Student: This site has a tyrosine on one of its strands, with other aromatic rings and a methionine nearby. The target is an AraC effector-binding domain-containing protein from Chryseobacterium, possibly just one domain of it.

Target sequence: MNLKIKVTELQEMNLAAVMSLGIANVEPSYSILIDWAKTKRLFPKENVKMLSVYHDSFKVTPPDKVRIHACMLLDEPLKKQEGEVFPETIEAGKFIIGSGEVTLHDFEQCWVSLFLWMKENNYAVRKVFPFEIYHTNFKEHPEGKMLVDFCIPIH

Starting design, a minibinder of 93 residues: MPVSDEEFERALREVLRELREEYGLSDEELRRVARAIRRFRRYIPGISAEEFREILRDLPGPIAEGVREYGYDEGDLVRMLLLYYVRRALRRF

Structure prediction before any mutation:
Amino acid sequence: MNLKIKVTELQEMNLAAVMSLGIANVEPSYSILIDWAKTKRLFPKENVKMLSVYHDSFKVTPPDKVRIHACMLLDEPLKKQEGEVFPETIEAGKFIIGSGEVTLHDFEQCWVSLFLWMKENNYAVRKVFPFEIYHTNFKEHPEGKMLVDFCIPIH
Amino acid sequence: MPVSDEEFERALREVLRELREEYGLSDEELRRVARAIRRFRRYIPGISAEEFREILRDLPGPIAEGVREYGYDEGDLVRMLLLYYVRRALRRF
């Protein structure tokens, strides 16, 4: 598993979000988000981007208290909360982005590698949450790989 | 149905045997993995026997790699297991 790492500017990202309190609630939160997206005719669609936004770190927060937002990238901002789905914005700015084709068990090592790279290159993390972007337009792969961008907001 | 204590302990013993016999982990490394898997279970008390078996079937290779190639400690292993569990939701896309 090898990430292609770059530093780049990203524009503001407008998301539909469902908050998961604790890891057991992540799958239900994606189900809520997907059902909502179907009622809006946003899912399924070609090139839909799904995200996980980490509002807490597993290093310091117990897994039953970690907040992870299940998100979908929107072309037009959601104006108000609709049931459990609320608008979330990732501010424009500079990011370290590690991109790779990964399997479900690669995620920890990907994050470890990306934060080590950040430290080795003397970047400082912003007080904006790290996130993963899942690209849904990839062909199915026998090992269950998917293209993921691992994103660290930096100064 | 949540995995029973008996099902959990049996599955744990089987994965530890595989890690020892097929991947050559030391007794200390196996104890580290066992502690991590027990901690992982405590964070997901509703995990089913089927889910647990699937995770333990998929992860011996990755666990051995993490320990041998990257020096994973117990916390690293717990995070690996937690992230794997969380990411199973992505199979839906």
């Amino acid at each position: 598993m090898n990430l292609k790492i770059k530093v780049t500017e990203l524009q503001e990202m407008n998301l539909a979000a469902v908050m998961s309190l604790g890891i057991a609630n992540v799958e239900p939160s994606y189900s809520i988000l997907i059902d909502w997206a179907k009622t809006k005719r946003l899912f399924p669609k070609e090139n839909v981007k799904m995200l996980s936004v980490y509002h807490d770190s597993f290093k310091v927060t117990p897994p039953d208290k970690v907040r992870i937002h299940a998100c979908m990238l929107l072309d037009e901002p959601l104006k108000k909360q609709e049931g459990e789905v609320f608008p979330e914005t990732i501010e424009a700015g500079k990011f370290i982005i590690g991109s790779g084709e990964v399997t479900l068990h690669d995620f920890e090592q990907c994050w470890v590698s990306l934060f080590l790279w950040m430290k080795e290159n003397n970047y400082a993390v912003r007080k904006v949450f790290p996130f993963e972007i899942y690209h849904t337009n990839f062909k199915e792969h026998p090992e269950g790989k998917m293209l993921v961008d691992f994103c660290i907001p930096i100064h | 149905m949540p995995v029973s204590d008996e099902e959990f302990e049996r599955a744990l013993r089987e994965v530890l045997r595989e890690l020892r016999e097929e991947y050559g982990l030391s007794d200390e490394e196996l104890r580290r993995v066992a502690r991590a898997i027990r901690r992982f279970r405590r964070y997901i008390p509703g995990i089913s026997a089927e889910e647990f078996r699937e995770i333990l079937r998929d992860l011996p290779g990755p666990i051995a790699e993490g320990v041998r190639e990257y020096g994973y400690d117990e916390g690293d292993l717990v995070r690996m297991l937690l992230l794997y569990y969380v990411r199973r939701a992505l199979r839906r896309f």

How does the binder meet that tyrosine?

Tutor: That is the target's Y134, and the binder covers it with L90, on helix 4, and F93, just beyond that helix. Helix 4 supplies most of the contacts, with others from helices 2 and 3 and the loops. All the structures and binding outcomes here are computed estimates, and none has been measured. Each variant is built on the best design so far, the working design, and compared with it.

Student: Take L59D with L90Q. The binder's L59, on helix 3, rests on the target's H105, and L90 lies against Y134 and M146. What happens?

Tutor: By the model, this variant is about as likely to bind, and the working design stays. D59 hardly reaches H105, while Q90 keeps contact with Y134 and hydrogen-bonds to the target's Y30, S52, Y54 and Y134. Those hydroxyl groups plausibly let an amide sit where a leucine did, though a gain from one substitution could be hiding a loss from the other.

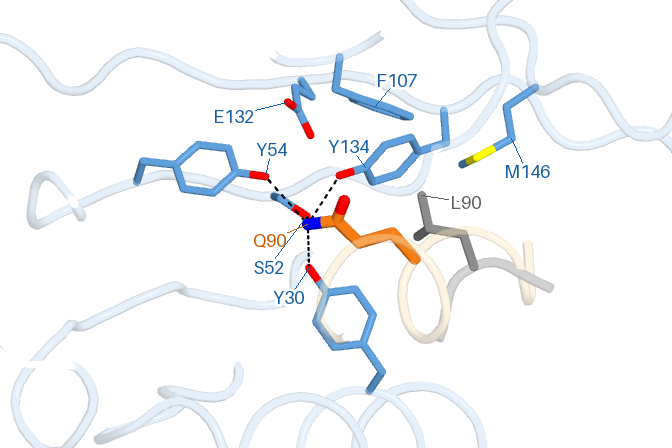
L90Q among the target's Y30, S52, Y54 and Y134, with the old side chain gray, the new one orange and target residues blue. In every panel, a dashed line is a polar contact in that particular model; the discussion ignores those that don't recur across predictions.

Student: What about R87E with R92L, both on helix 4? R87 hydrogen-bonds to the target's Y54, lies against F107 and forms a salt bridge with E132. R92 pairs with the target's E27.

Tutor: The model makes binding far less likely and cannot place the binder with confidence. Both positive partners for those glutamates are gone, and E87 would bring a negative charge toward E132. That is a reasonable explanation, but the cost of each substitution is unknown.

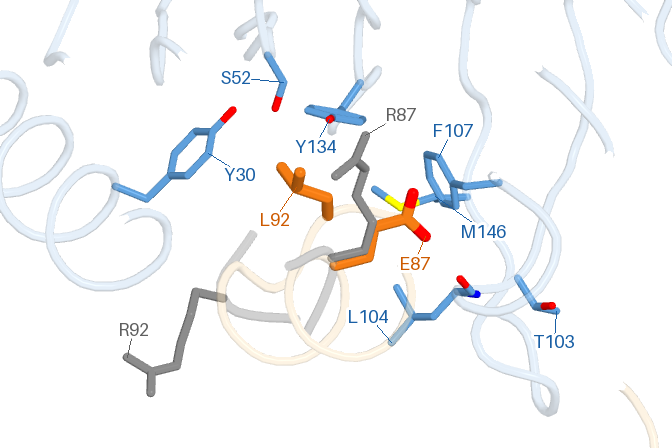
R87E and R92L laid onto the working design's pose, with the target's Y30, F107 and Y134.

Student: Suppose L90F enlarges the side chain on Y134 and M146, alongside R79K. R79, on helix 4, touches the target's F58 and K59 and forms a salt bridge with E108.

Tutor: That pair is less likely to bind, by the model. K79 keeps F58 and the salt bridge but loses K59, and F90 adds the target's F107 to its neighbors. The binder's Y72 also loses its hydrogen bond to the target's Q109. The rigid ring may fit awkwardly, or lysine may replace arginine poorly.

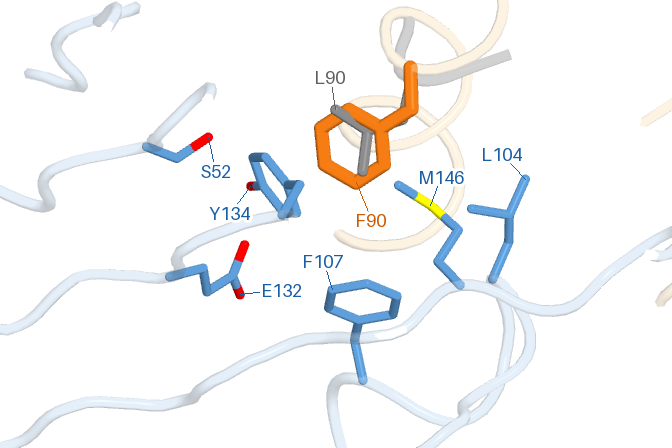
L90F beside the target's F107, Y134 and M146.

Student: How does L83I fare alone? The binder's L83 sits on helix 4 against the target's F58 and E108.

Tutor: Binding becomes less likely in the prediction. I83 touches the same residues, so the contacts don't explain the drop. Isoleucine branches closer to the backbone, which may suit this space or the helix less well.

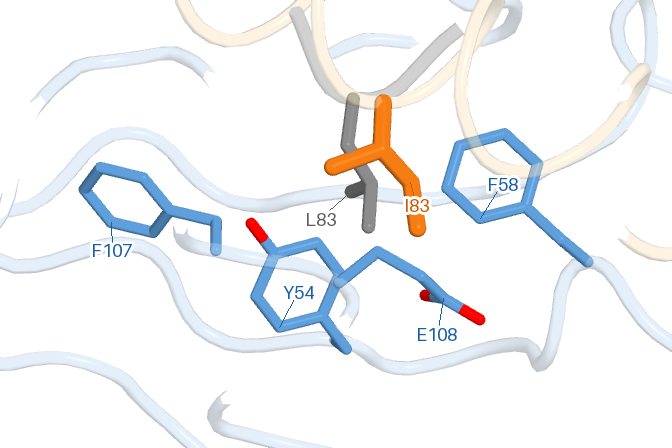
L83I with the target's Y54, F58, F107 and E108.

Student: And V86M with F93W? On helix 4, V86 touches the target's I23 and V26, while F93 nestles among Y30, I34, M50 and Y134.

Tutor: The predicted chance of binding is essentially unchanged, so neither is kept. M86 extends to the target's Y54 and I68, and W93 keeps the neighbors phenylalanine had. There seems to be room for larger hydrophobic groups, with no net reward for this pair.

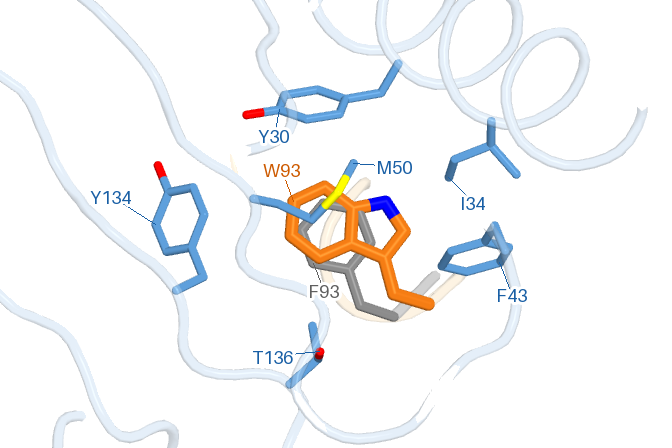
F93W among the target's Y30, I34, M50 and Y134.

Student: On the binder's helix 3, Y70 leans on the target's Q109. What does Y70I do?

Tutor: It leaves the design less likely to bind, by the model. I70 finds no lasting contact with the target, Y72 loses its hydrogen bond to Q109, and F93 comes away from Y134. The tyrosine may help seat this edge of the binder.

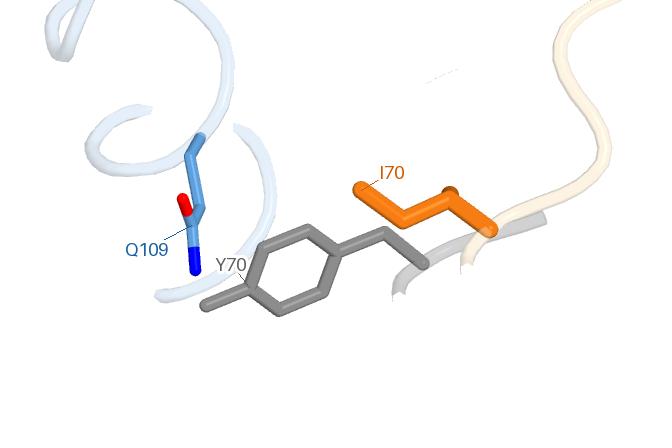
Y70I and the target's Q109.

Student: And Y70T, which replaces that same ring on Q109 with a small side chain bearing a hydroxyl?

Tutor: Again the model finds binding less likely. T70 only grazes Q109, and the Y72 hydrogen bond disappears here too. Since a nonpolar and a polar replacement both fall short, tyrosine's size or shape probably counts for more than its hydroxyl.

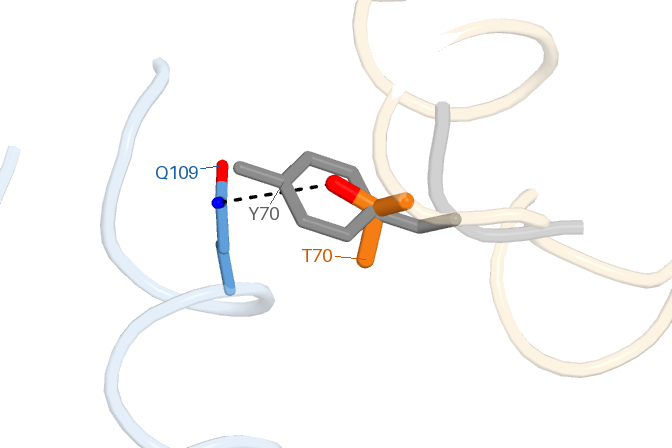
Y70T and the target's Q109.

Student: Back at the binder's tip, what comes of F93N, where the ring sits among the target's Y30, I34, M50 and Y134?

Tutor: This variant is far less likely to bind, and the model settles on no reliable arrangement of the complex. A small amide presumably cannot fill the hydrophobic pocket that accepts phenylalanine or tryptophan.

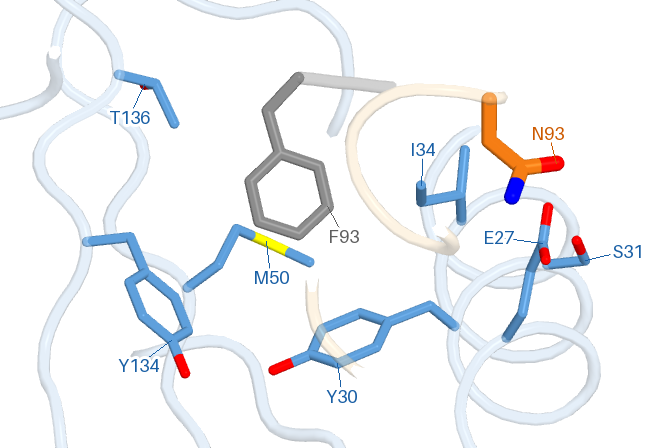
F93N laid onto the working design's pose, near the target's Y30, I34, M50 and Y134.

Student: How about L90N, putting an amide in place of the leucine on Y134 and M146?

Tutor: Predicted binding becomes far less likely, with no trustworthy placement of the binder. Glutamine was tolerated here in the company of L59D, so polarity alone is a poor explanation. Asparagine is a carbon shorter, and may give up leucine's packing without reaching the hydroxyls that glutamine finds.

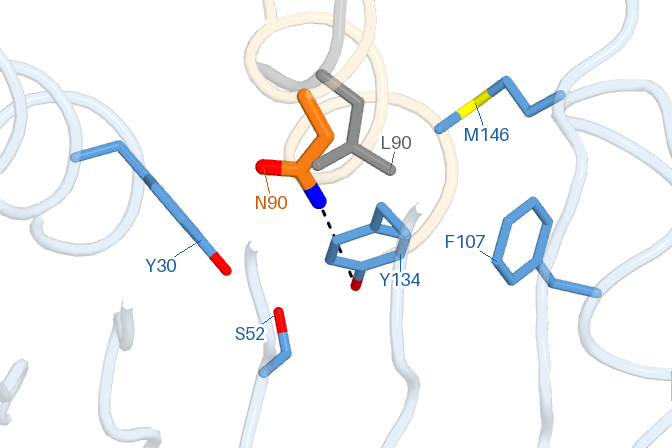
L90N with the target's Y30, S52, Y134 and M146.

Student: What if F93D puts an acid where the ring meets Y30, I34, M50 and Y134?

Tutor: By the model, the design is far less likely to bind, and its position on the target is uncertain. Aspartate is small, like asparagine, and burying its charge would carry an extra cost. Both results suggest that this pocket needs hydrophobic bulk.

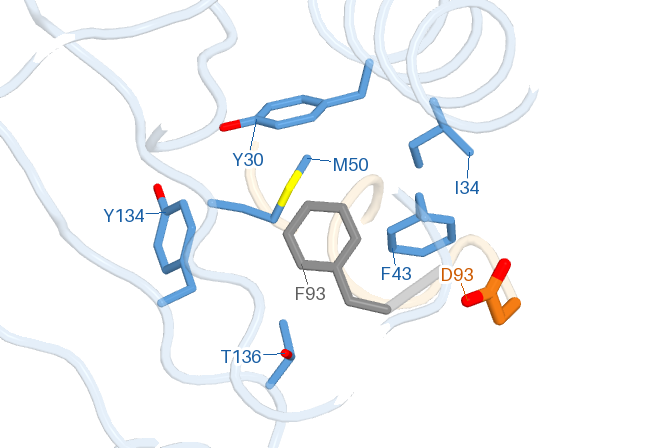
F93D laid onto the working design's pose, near the target's Y30, I34, M50 and Y134.

Student: Consider L83Q, at the leucine between the target's F58 and E108.

Tutor: This one is more likely to bind, by the model, and becomes the working design. Q83 keeps both neighbors and adds a hydrogen bond to E108. Along helix 4, Y85 gains contact with the target's I23, V86 with I68 and R87 with Y54, while L82 leaves I23. Glutamine may suit this border because its carbons can lie against a ring while its amide meets an acid, something neither leucine nor isoleucine offers.

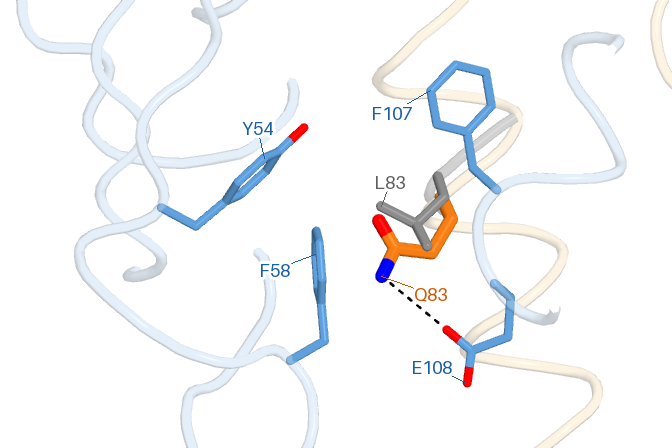
L83Q with the target's Y54, F58, F107 and E108.

Student: With Q83 in place, what do R79N and L90G do? They replace the arginine that meets F58, K59 and E108 and the leucine on Y134 and M146.

Tutor: Together they make binding far less likely in the model. N79 only brushes F58 and has no salt bridge, and G90 scarcely meets the target. The binder's R88 picks up a salt bridge with E27, which evidently does not compensate. Lost packing and glycine's tendency to loosen helices could both contribute.

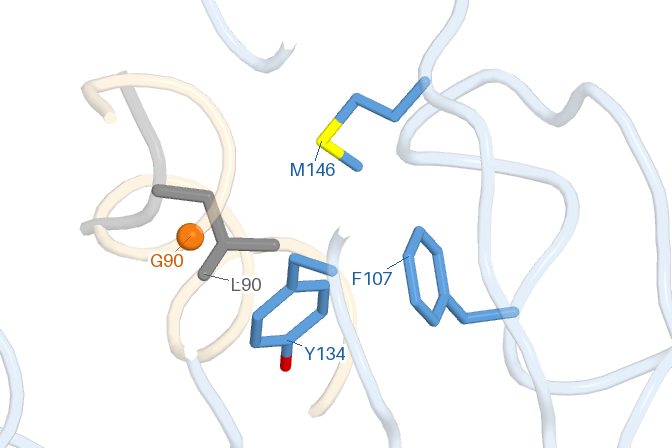
L90G with the target's F107, Y134 and M146.

Student: What about Y43K with Y70P? The binder's Y43, on helix 2, rests on the target's P63, and Y70 on Q109.

Tutor: The variant comes out far less likely to bind, by the model. K43 still touches P63, but P70 has no stable target contact, and the hydrogen bonds from Y72 to Q109 and from Q83 to E108 vanish. Proline may distort helix 3 as well as removing the ring, though K43 could share the blame.

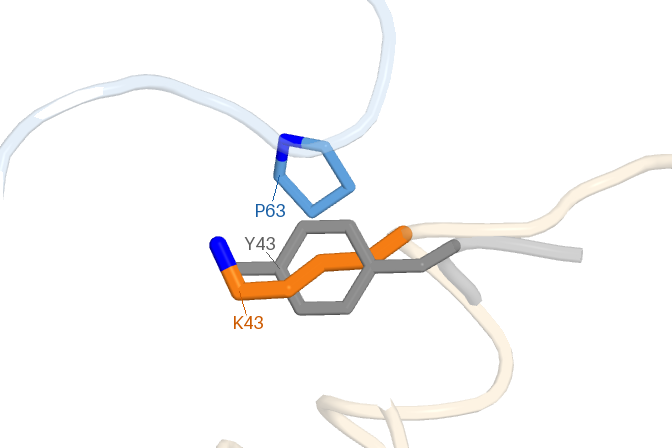
Y43K beside the target's P63.

Student: And L90V alone, a smaller hydrophobic residue at the spot on Y134 and M146?

Tutor: The model rates it less likely to bind. V90 touches Y30 and Y134 but no longer M146, and the binder's A89 loses the target's V26. Taken with asparagine and glycine, this suggests that position 90 needs reach, which leucine and glutamine have. The F90 variant cautions that extra bulk need not help.

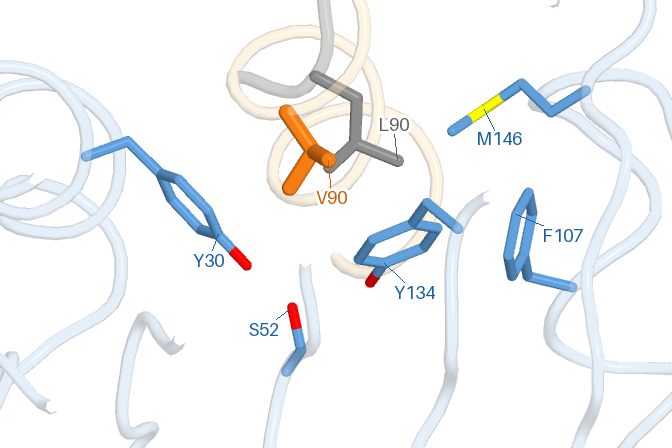
L90V with the target's Y30, F107, Y134 and M146.

Student: Take Y85L with R88K, both on helix 4. Y85 lies against the target's I23, and R88 just skims L104.

Tutor: Binding is predicted to be less likely. K88 settles against L104, but L85 keeps only a faint contact with I23. The binder's I44 also loses I23, and F93 trades M50 for S31. Poorer coverage of I23 may outweigh the gains, although the two substitutions cannot be separated.

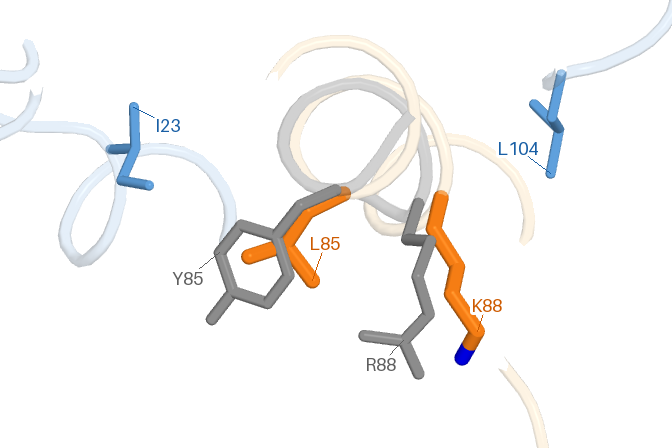
Y85L and R88K with the target's I23 and L104.

Student: What happens with L12V and L82A? L12, on helix 1, has no regular contact with the target. L82, on helix 4, touches F58 and P63.

Tutor: The design is far more likely to bind, by the model, and both substitutions enter the working design. V12 stays off the interface, while A82 keeps F58 and P63 and also meets I23. The binder's Y43 now reaches I23 and D64, and I44 reaches A24. Alanine may let the binder settle closer here, though V12 could contribute through the fold. The gain comes despite losing the Y70 contact and Y72 hydrogen bond with Q109, and the Q83 hydrogen bond to E108, so those appear dispensable in this arrangement.

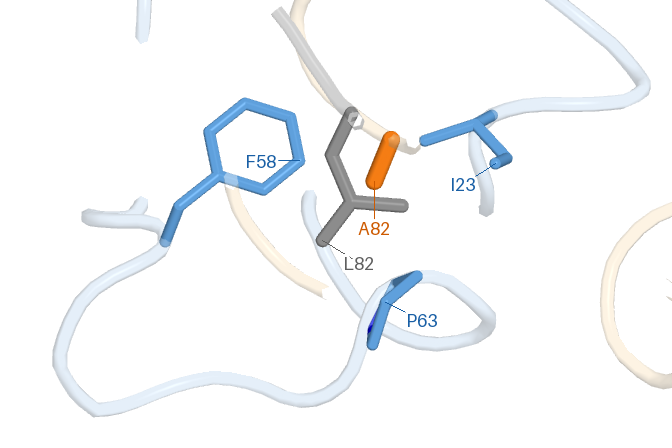
L82A with the target's I23, F58 and P63.

Student: And F40E with M80S? The binder's F40, on helix 2, lightly touches the target's I23, and M80, on helix 4, now hardly meets E108.

Tutor: By the model, binding is far less likely, and no dependable complex emerges. Such slight contacts don't account for that. These hydrophobic residues may support the binder's own core, which polar replacements could unsettle.

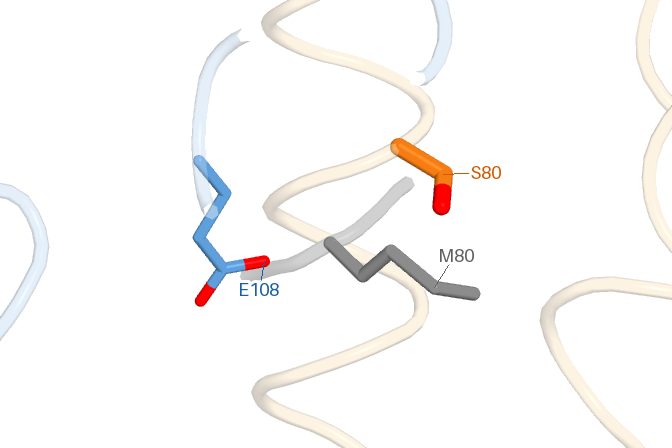
M80S laid onto the working design's pose, near the target's E108.

Student: Which design stands best overall?

Tutor: The one carrying L12V, L82A and L83Q. It is far more likely to bind than the start, by the model, and its interface is predicted with confidence.

Final sequence: MPVSDEEFERAVREVLRELREEYGLSDEELRRVARAIRRFRRYIPGISAEEFREILRDLPGPIAEGVREYGYDEGDLVRMLAQYYVRRALRRF

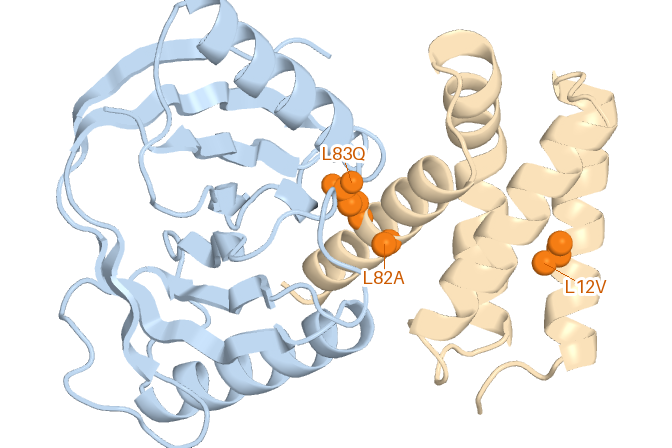
The whole final complex, with the target pale blue, the binder pale orange and side chains that differ from the start as orange spheres.

Student: So what does this target want from a binder?

Tutor: The predictions favor an interface carried by helix 4 and its tip. Binder position 93 wants a large aromatic for the pocket of Y30, I34, M50 and Y134, and position 90 wants leucine's reach toward Y134 and M146, with glutamine a possible alternative. Glutamine is preferred at 83, beside F58. On evidence from paired substitutions, the model also favors arginines at 87 and 92 facing E132 and E27, arginine at 79, tyrosine at 85 on I23, and a small residue at 82, with Y43 and I44 packing nearby.

The predictions argue against small polar or acidic residues at 93, short side chains at 90 and isoleucine at 83. They also discourage replacing Y70 or making F40 and M80 polar together, even though these residues have little contact with the target in the final design.